The starting design is an antibody Fv, a pair of heavy and light variable domains, set against the biotin carboxyl carrier protein subunit of a bacterial acetyl-CoA carboxylase.

Target sequence: MGNLVSPLAGNVWKINVSVGDVVEMDDEVIILEALKMETPIYASDAGTVVKIAVKEGESVSEDQVLVVIE

Starting design: VH: QVQLQQSRAELARPGASVKMSCKASGYTFTLAIIQWVKQRPGQALEWIGYIRFYNGKTKNNQKFKDKATLTADKSSSTAYMQLSSLTSDDSAVYYCARKEVGSEYWGQGTTLTVSS VL: DIVLTQSPAILSVTPGDSVSLSCRASQSVNTLLHWYQQRSHESPRLLITYANILASGIPSRFSGNGSGTDFTLNINSVETEDFGMYFCQQTKRGTGTFGGGTKLEIK

A model of the two together, with the target as the first chain:
Amino acid sequence: MGNLVSPLAGNVWKINVSVGDVVEMDDEVIILEALKMETPIYASDAGTVVKIAVKEGESVSEDQVLVVIE
Amino acid sequence: QVQLQQSRAELARPGASVKMSCKASGYTFTLAIIQWVKQRPGQALEWIGYIRFYNGKTKNNQKFKDKATLTADKSSSTAYMQLSSLTSDDSAVYYCARKEVGSEYWGQGTTLTVSS
Amino acid sequence: DIVLTQSPAILSVTPGDSVSLSCRASQSVNTLLHWYQQRSHESPRLLITYANILASGIPSRFSGNGSGTDFTLNINSVETEDFGMYFCQQTKRGTGTFGGGTKLEIK
Repeated sequence: MGNLVSPLAGNVWKINVSVGDVVEMDDEVIILEALKMETPIYASDAGTVVKIAVKEGESVSEDQVLVVIE
Repeated sequence: QVQLQQSRAELARPGASVKMSCKASGYTFTLAIIQWVKQRPGQALEWIGYIRFYNGKTKNNQKFKDKATLTADKSSSTAYMQLSSLTSDDSAVYYCARKEVGSEYWGQGTTLTVSS
Repeated sequence: DIVLTQSPAILSVTPGDSVSLSCRASQSVNTLLHWYQQRSHESPRLLITYANILASGIPSRFSGNGSGTDFTLNINSVETEDFGMYFCQQTKRGTGTFGGGTKLEIK
């Protein structure tokens, strides 16, 4: 169980999961864009997506919660 | 423009180790994930693993867990792959690659020849 | 693990023909499927990312479609520069698994 947080300031480019999806460790959950670079955000543990706290196109800050996985 | 410059071709004997490099130029590399890919002549691409520059974390294809060691040096924007206990099956071209939004950059490849 | 199966293995065509290449995944990869071209003795080149997004600098004669497990790369009016190998790659899991490839060759 845990929060998947942003490691940097950036923009949410793609959200690859929906609430209710089962993910495994290292599944690509969200892709951020920072300085034209794709920054994939991978699941750190297996679990189920219970909340997506951001939207595609949204600016996010370092340590901002992106997705909650239980 | 982003470029990935890989180290020169290597000739090695069975049982030896080699360490090849992939130097990135252009944008901020602390955000990068560098993938490594193997291709034997006339064969399909085979994923080896990746390394995240910003924290040094890696993941290898299980097939390569005892073969390939991935490291990175942030100060020089260089990723490294060391291949150990070489056999003739390790003779291949090895590529590094990095994604950008809407683009992907590949190094030119490093040819490794393992000959007895 | 996610296995990608490409078909056909070899496709022989004349320039000007339109073709479709298939990539099938053993389990859903959502839209996390990418297409690459590799000409002889060159590095792979990204053509299509996320199933249907044309990569920067790639001609519009290339297109992709599909989601889940069935994906297609289309080449409308093949040009002589298009001959070579085509690979699909999934990135749903950060493994970056590739398909076995389709060789597009001149008839």

Residues are numbered sequentially along each chain, not by an antibody scheme. The heavy chain covers the target's stretch from Glu33 to Pro40 and reaches its Pro7, Trp13 and Asp26. Light Tyr50 lies against target Trp13, Lys14, Ile31 and Glu38, while the third light loop runs beside an acidic patch spanning target Glu24 to Glu28. All structures and binding effects here are computed, not measured, and may be mistaken.

Problem: Is predicted binding improved by light R93M + G94D?

Solution: It appears not; predicted binding worsens. Light Arg93 forms salt bridges with target Glu24 and Asp27, and light Gly94 grazes target Asp26 and Tyr42. The variant cannot be placed reliably, so its contacts are unknown. Removing a positive charge and adding a negative one plausibly suits this acidic patch poorly. The starting design remains the parent sequence, on which the next variant is built.

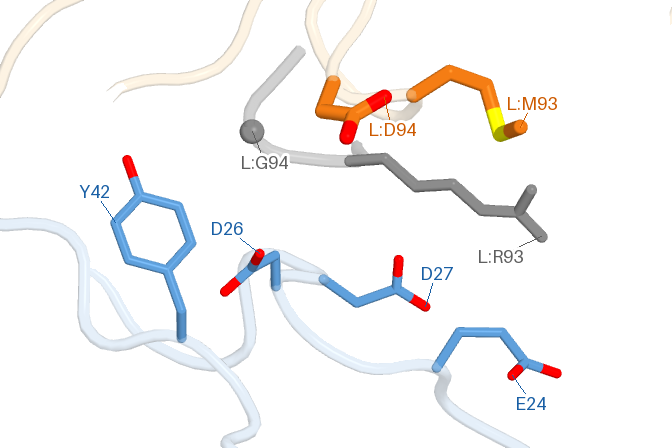
Light R93M + G94D near target Glu24, Asp26, Asp27 and Tyr42, with old side chains gray, new ones orange and target residues blue. Here and below, any dashes link polar atoms that lie close in one sampled model; the description keeps to bonds found in a majority of the models.

Problem: Is heavy R98S an upgrade over the parent sequence?

Solution: No, it is predicted to be a sideways move. Heavy Arg98 rests against target Met37, which the shorter serine hardly reaches, so that contact seems to contribute little. The edit is dropped.

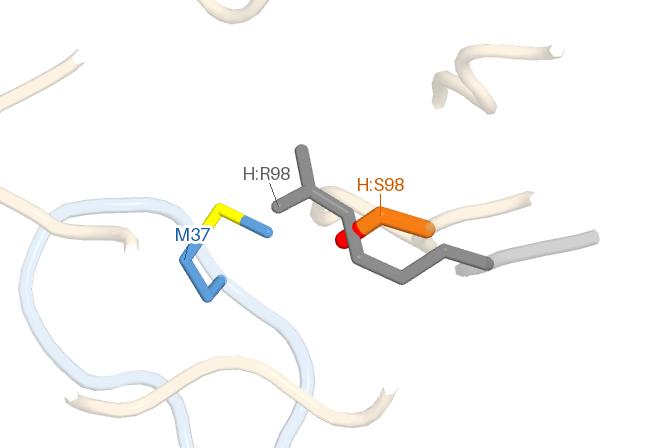
Heavy R98S beside target Met37.

Problem: Would the antibody be expected to bind better or worse after heavy I33W + R52L?

Solution: Better, by prediction. Heavy Trp33 lies against target Pro40 as isoleucine does, while heavy Leu52 gives up arginine's faint contact with target Tyr42. A broad ring may cover proline better, or removing a poorly paired charge may help; this variant cannot separate the two. Both edits enter the parent sequence.

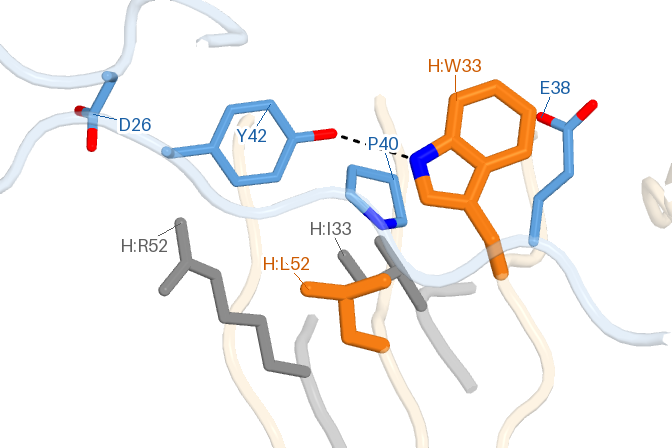
Heavy I33W + R52L with target Asp26, Glu38, Pro40 and Tyr42.

Problem: Is heavy W33I + K57A neutral as far as predicted binding goes?

Solution: Yes, it is computed to be about neutral. The restored heavy Ile33 still meets target Pro40, and neither lysine nor alanine at heavy 57 holds a lasting contact. Tryptophan may therefore not explain the previous gain, unless K57A offsets its loss. The parent sequence keeps heavy Trp33 and Lys57.

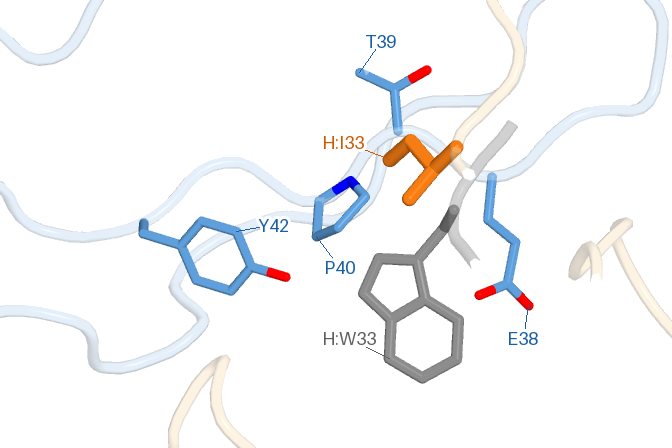
Heavy W33I with target Glu38, Thr39, Pro40 and Tyr42.

Problem: Is this binder improved by heavy Y54F + G102K?

Solution: It appears not; predicted binding hardly changes. Heavy Tyr54 touches target Pro7 and Leu8, whereas phenylalanine keeps only Pro7. Heavy Lys102 skims target Trp13 and, like glycine, Glu38, without forming a salt bridge that would use its charge. Neither edit is kept.

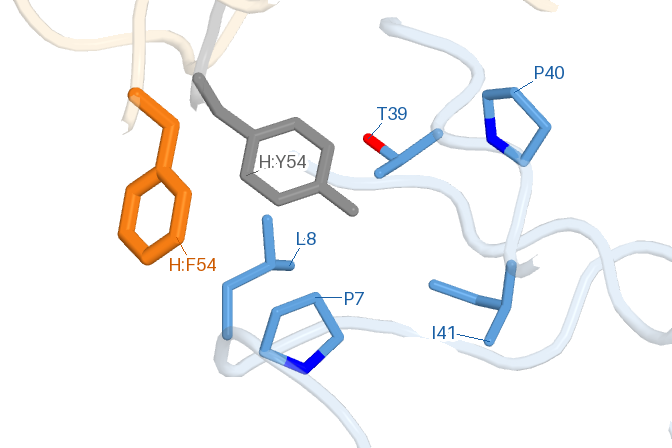
Heavy Y54F with target Pro7, Leu8 and Thr39 to Ile41.

Problem: Is heavy L31Y an upgrade over the parent sequence?

Solution: Yes, it is a predicted upgrade. Heavy Leu31 sits against target Ala34, Leu35 and Met37. Tyrosine keeps these and adds target Leu8 and a backbone hydrogen bond with target Thr39, suggesting that the larger ring fills this nonpolar patch better. Elsewhere, light Arg93 meets target Asp26 and replaces light Lys92 in bonding to target Glu28, while light Leu32 leaves target Asn16. The edit is carried forward.

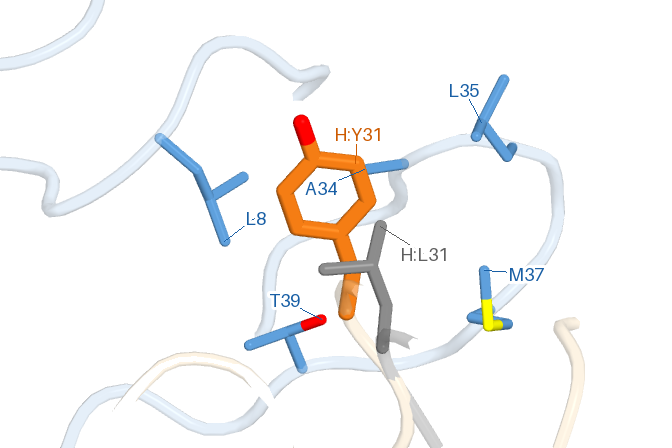
Heavy L31Y with target Leu8, Ala34, Leu35, Met37 and Thr39.

Problem: Would modelled binding be better or worse after light Y50L + K92R?

Solution: Better, in the model. Light Leu50 loses tyrosine's hydrogen bond to target Glu38 but lies against target Trp13, Lys14 and Ile31. Where light Lys92 only brushes target Glu28, arginine pairs with it backbone to backbone and forms a salt bridge with target Asp27. Light Gly94 also gains a backbone bond to target Asp26, though light Arg93 loses its recent contacts. A closer fit along the acidic patch may explain the gain, but neither edit is isolated. Both are kept.

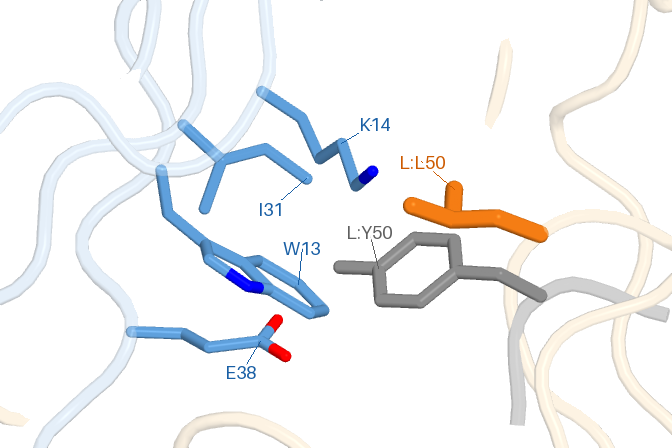
Light Y50L with target Trp13, Lys14, Ile31 and Glu38.

Problem: Is light T95N a neutral change?

Solution: No, it is predicted to be severely detrimental. Neither residue at light 95 steadily touches the target, so direct contacts do not explain this. Heavy Tyr31 loses target Met37 and Thr39, and heavy Trp33 loses a hydrogen bond to target Tyr42. Threonine may support the arrangement of the loops, and it stays in the parent sequence.

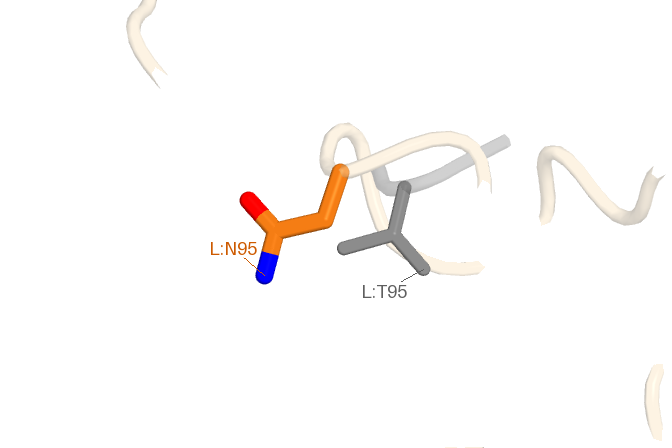
Light T95N, with no target residue near enough to draw.

Problem: Is this binder improved by light L32S + L50Y?

Solution: It appears so; predicted binding strengthens. Light Leu32 merely leans on target Asn16 and Glu28, whereas serine hydrogen-bonds to both. Light Tyr50 keeps target Lys14 and Ile31 and bonds to target Glu28, leaving target Trp13 to light Ile53. Light Asn30 and Thr31 also gain hydrogen bonds with target Asn16. Hydroxyl groups seem to suit this polar site, and the smaller serine may make room for the returning tyrosine. The pair is carried forward.

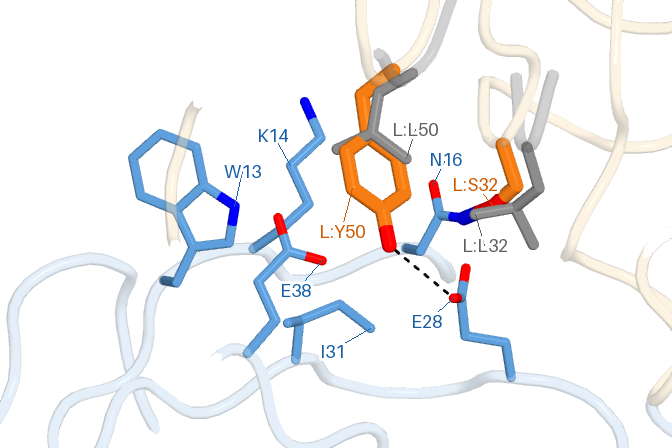
Light L32S + L50Y with target Trp13, Lys14, Asn16, Glu28, Ile31 and Glu38.

Problem: Is heavy L52M + light G94R an upgrade over the parent sequence?

Solution: No, it is a steep predicted downgrade. Heavy Leu52 now rests on target Tyr42, but methionine only grazes target Thr39. Light Arg94 trades glycine's backbone bond with target Asp26 for a salt bridge. The heavy chain gains contacts at target Met37 and Glu38 but loses others at Pro7, Thr39 and Tyr42. A matching charge may not compensate for a disturbed fit, though either edit could be responsible. Both are dropped.

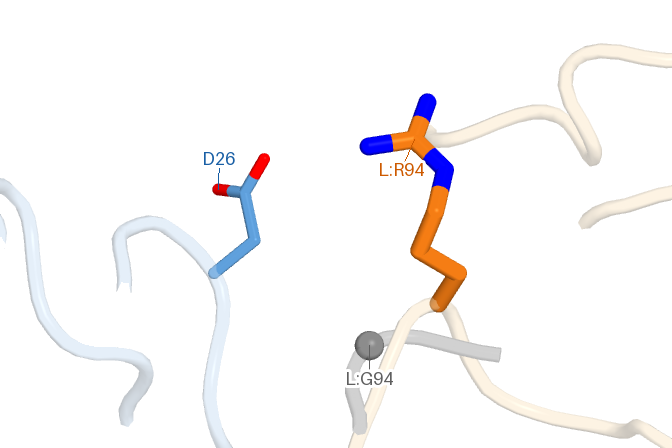
Light G94R beside target Asp26.

Problem: Would the antibody be expected to bind better or worse after heavy F29Y + Y50N?

Solution: Worse, according to the prediction. Heavy Phe29 scarcely reaches target Met37, while tyrosine covers target Leu8, Ala34, Leu35 and Met37 and bonds to Thr39. However, heavy Tyr31 shifts off much of that patch toward target Pro7 and Thr39, so one ring largely replaces another. Heavy Asn50 also loses tyrosine's contact with target Tyr42, perhaps leaving a net loss. The parent sequence stands.

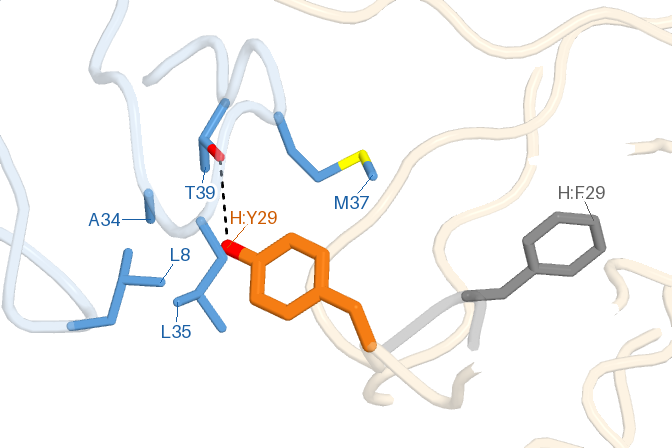
Heavy F29Y with target Leu8, Ala34, Leu35, Met37 and Thr39, the old binder overlaid on the new pose.

Problem: Is light R93L neutral as far as predicted binding goes?

Solution: No, it is computed to be highly detrimental. Light Arg93 forms a salt bridge with target Asp27; leucine offers only a backbone bond with target Glu28. Heavy-chain hydrogen bonds also rearrange, with heavy Tyr31 losing target Thr39. This lone edit suggests that arginine's charge helps anchor the whole pose, and arginine is retained.

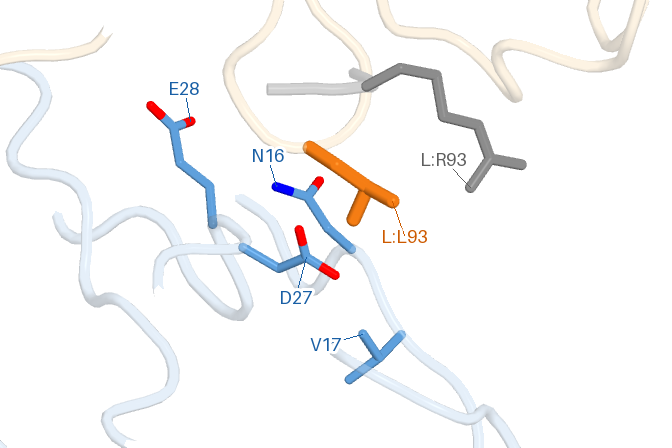
Light R93L with target Asn16, Val17, Asp27 and Glu28, the old binder overlaid on the new pose.

Problem: Is this binder improved by heavy R98I + light S32Y?

Solution: It appears not; predicted binding worsens sharply. Heavy Ile98 loses arginine's contact with target Met37. Light Tyr32, like serine, bonds to target Asn16 and Glu28, now through the latter's backbone. But light Asn30 and Thr31 lose target Asn16, and light Ile53 loses target Trp13. The bulky ring may push these neighbours away. The earlier tolerance of heavy R98S fits that reading, although isoleucine could carry its own cost. Neither edit is kept.

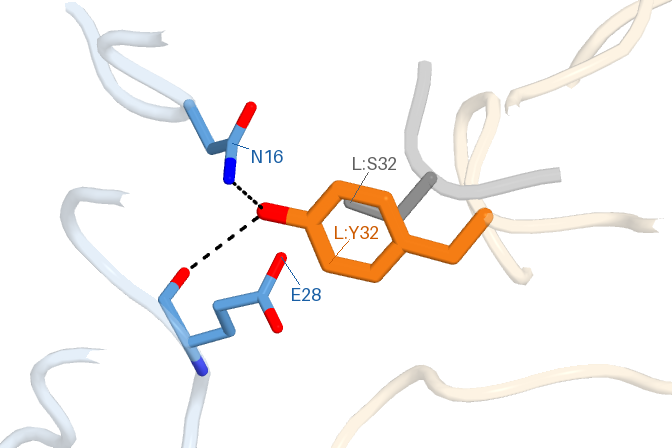
Light S32Y with target Asn16 and Glu28.

Problem: Is heavy Y50S + G102R an upgrade over the parent sequence?

Solution: No, it is a predicted downgrade. Heavy Ser50 loses tyrosine's contact with target Tyr42. Heavy Gly102 skims target Trp13 and Glu38, and arginine skims only Trp13. Heavy Phe29 also displaces heavy Tyr31 from target Ala34, Leu35 and Met37. Both variants lacking heavy Tyr50 fare worse, hinting that its ring matters, though neither isolates it. The parent sequence is unchanged.

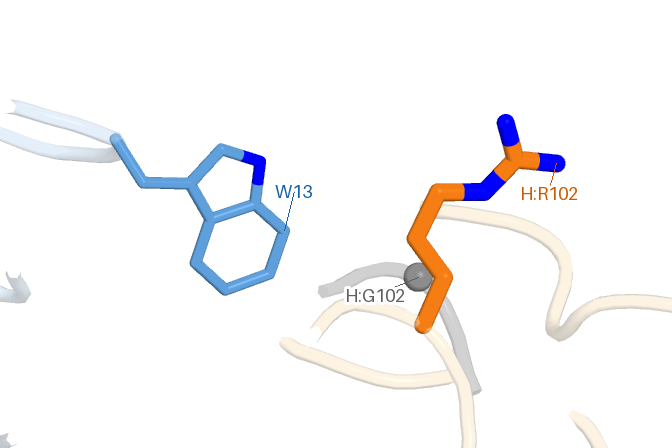
Heavy G102R beside target Trp13.

Problem: Would modelled binding be better or worse after heavy T30S?

Solution: Neither; it is expected to be similar. Threonine and serine both just brush target Met37, so the extra methyl group seems unimportant. The edit is not kept.

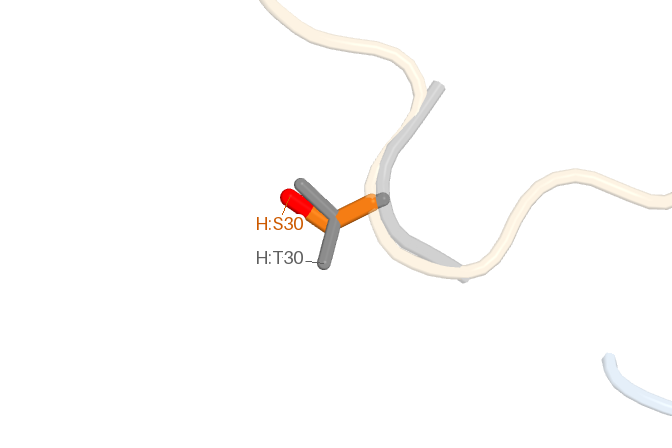
Heavy T30S, with no target residue near enough to draw.

The best design combines heavy L31Y + I33W + R52L with light L32S + K92R, light 50 having returned to tyrosine. It is predicted to bind far better than the start, and its interface is modelled with confidence.

Final design: VH: QVQLQQSRAELARPGASVKMSCKASGYTFTYAWIQWVKQRPGQALEWIGYILFYNGKTKNNQKFKDKATLTADKSSSTAYMQLSSLTSDDSAVYYCARKEVGSEYWGQGTTLTVSS VL: DIVLTQSPAILSVTPGDSVSLSCRASQSVNTSLHWYQQRSHESPRLLITYANILASGIPSRFSGNGSGTDFTLNINSVETEDFGMYFCQQTRRGTGTFGGGTKLEIK

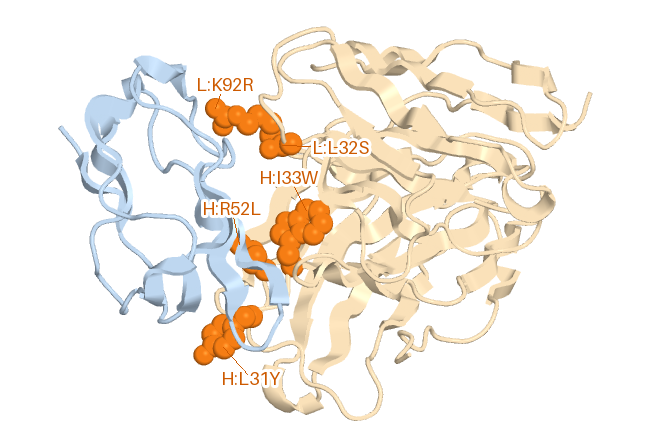
The final complex, with the target pale blue, the binder pale orange and side chains that differ from the start as orange spheres.

The predictions favor an aromatic ring at heavy 31 over target Leu8, Ala34, Leu35 and Met37. Around target Pro40 and Tyr42 they favor aromatic or nonpolar side chains, here heavy Trp33, Tyr50 and Leu52, although their separate contributions are unresolved and isoleucine may serve at heavy 33. Along target Asp26 to Glu28 they favor arginines at light 92 and 93, with the clearest evidence for 93, and backbone pairing through light Gly94. At target Asn16 and Glu28 they favor a small hydrogen-bonding residue at light 32 together with light Tyr50.

The predictions argue against removing the charge of light Arg93 or replacing light Thr95 with asparagine, even though that position makes no lasting contact. Less certainly, because the evidence comes from paired edits, they discourage bulk at light 32, charged side chains at light 94 and small polar residues at heavy 50. A new contact appears to be worth little on this target when it costs neighbouring residues theirs.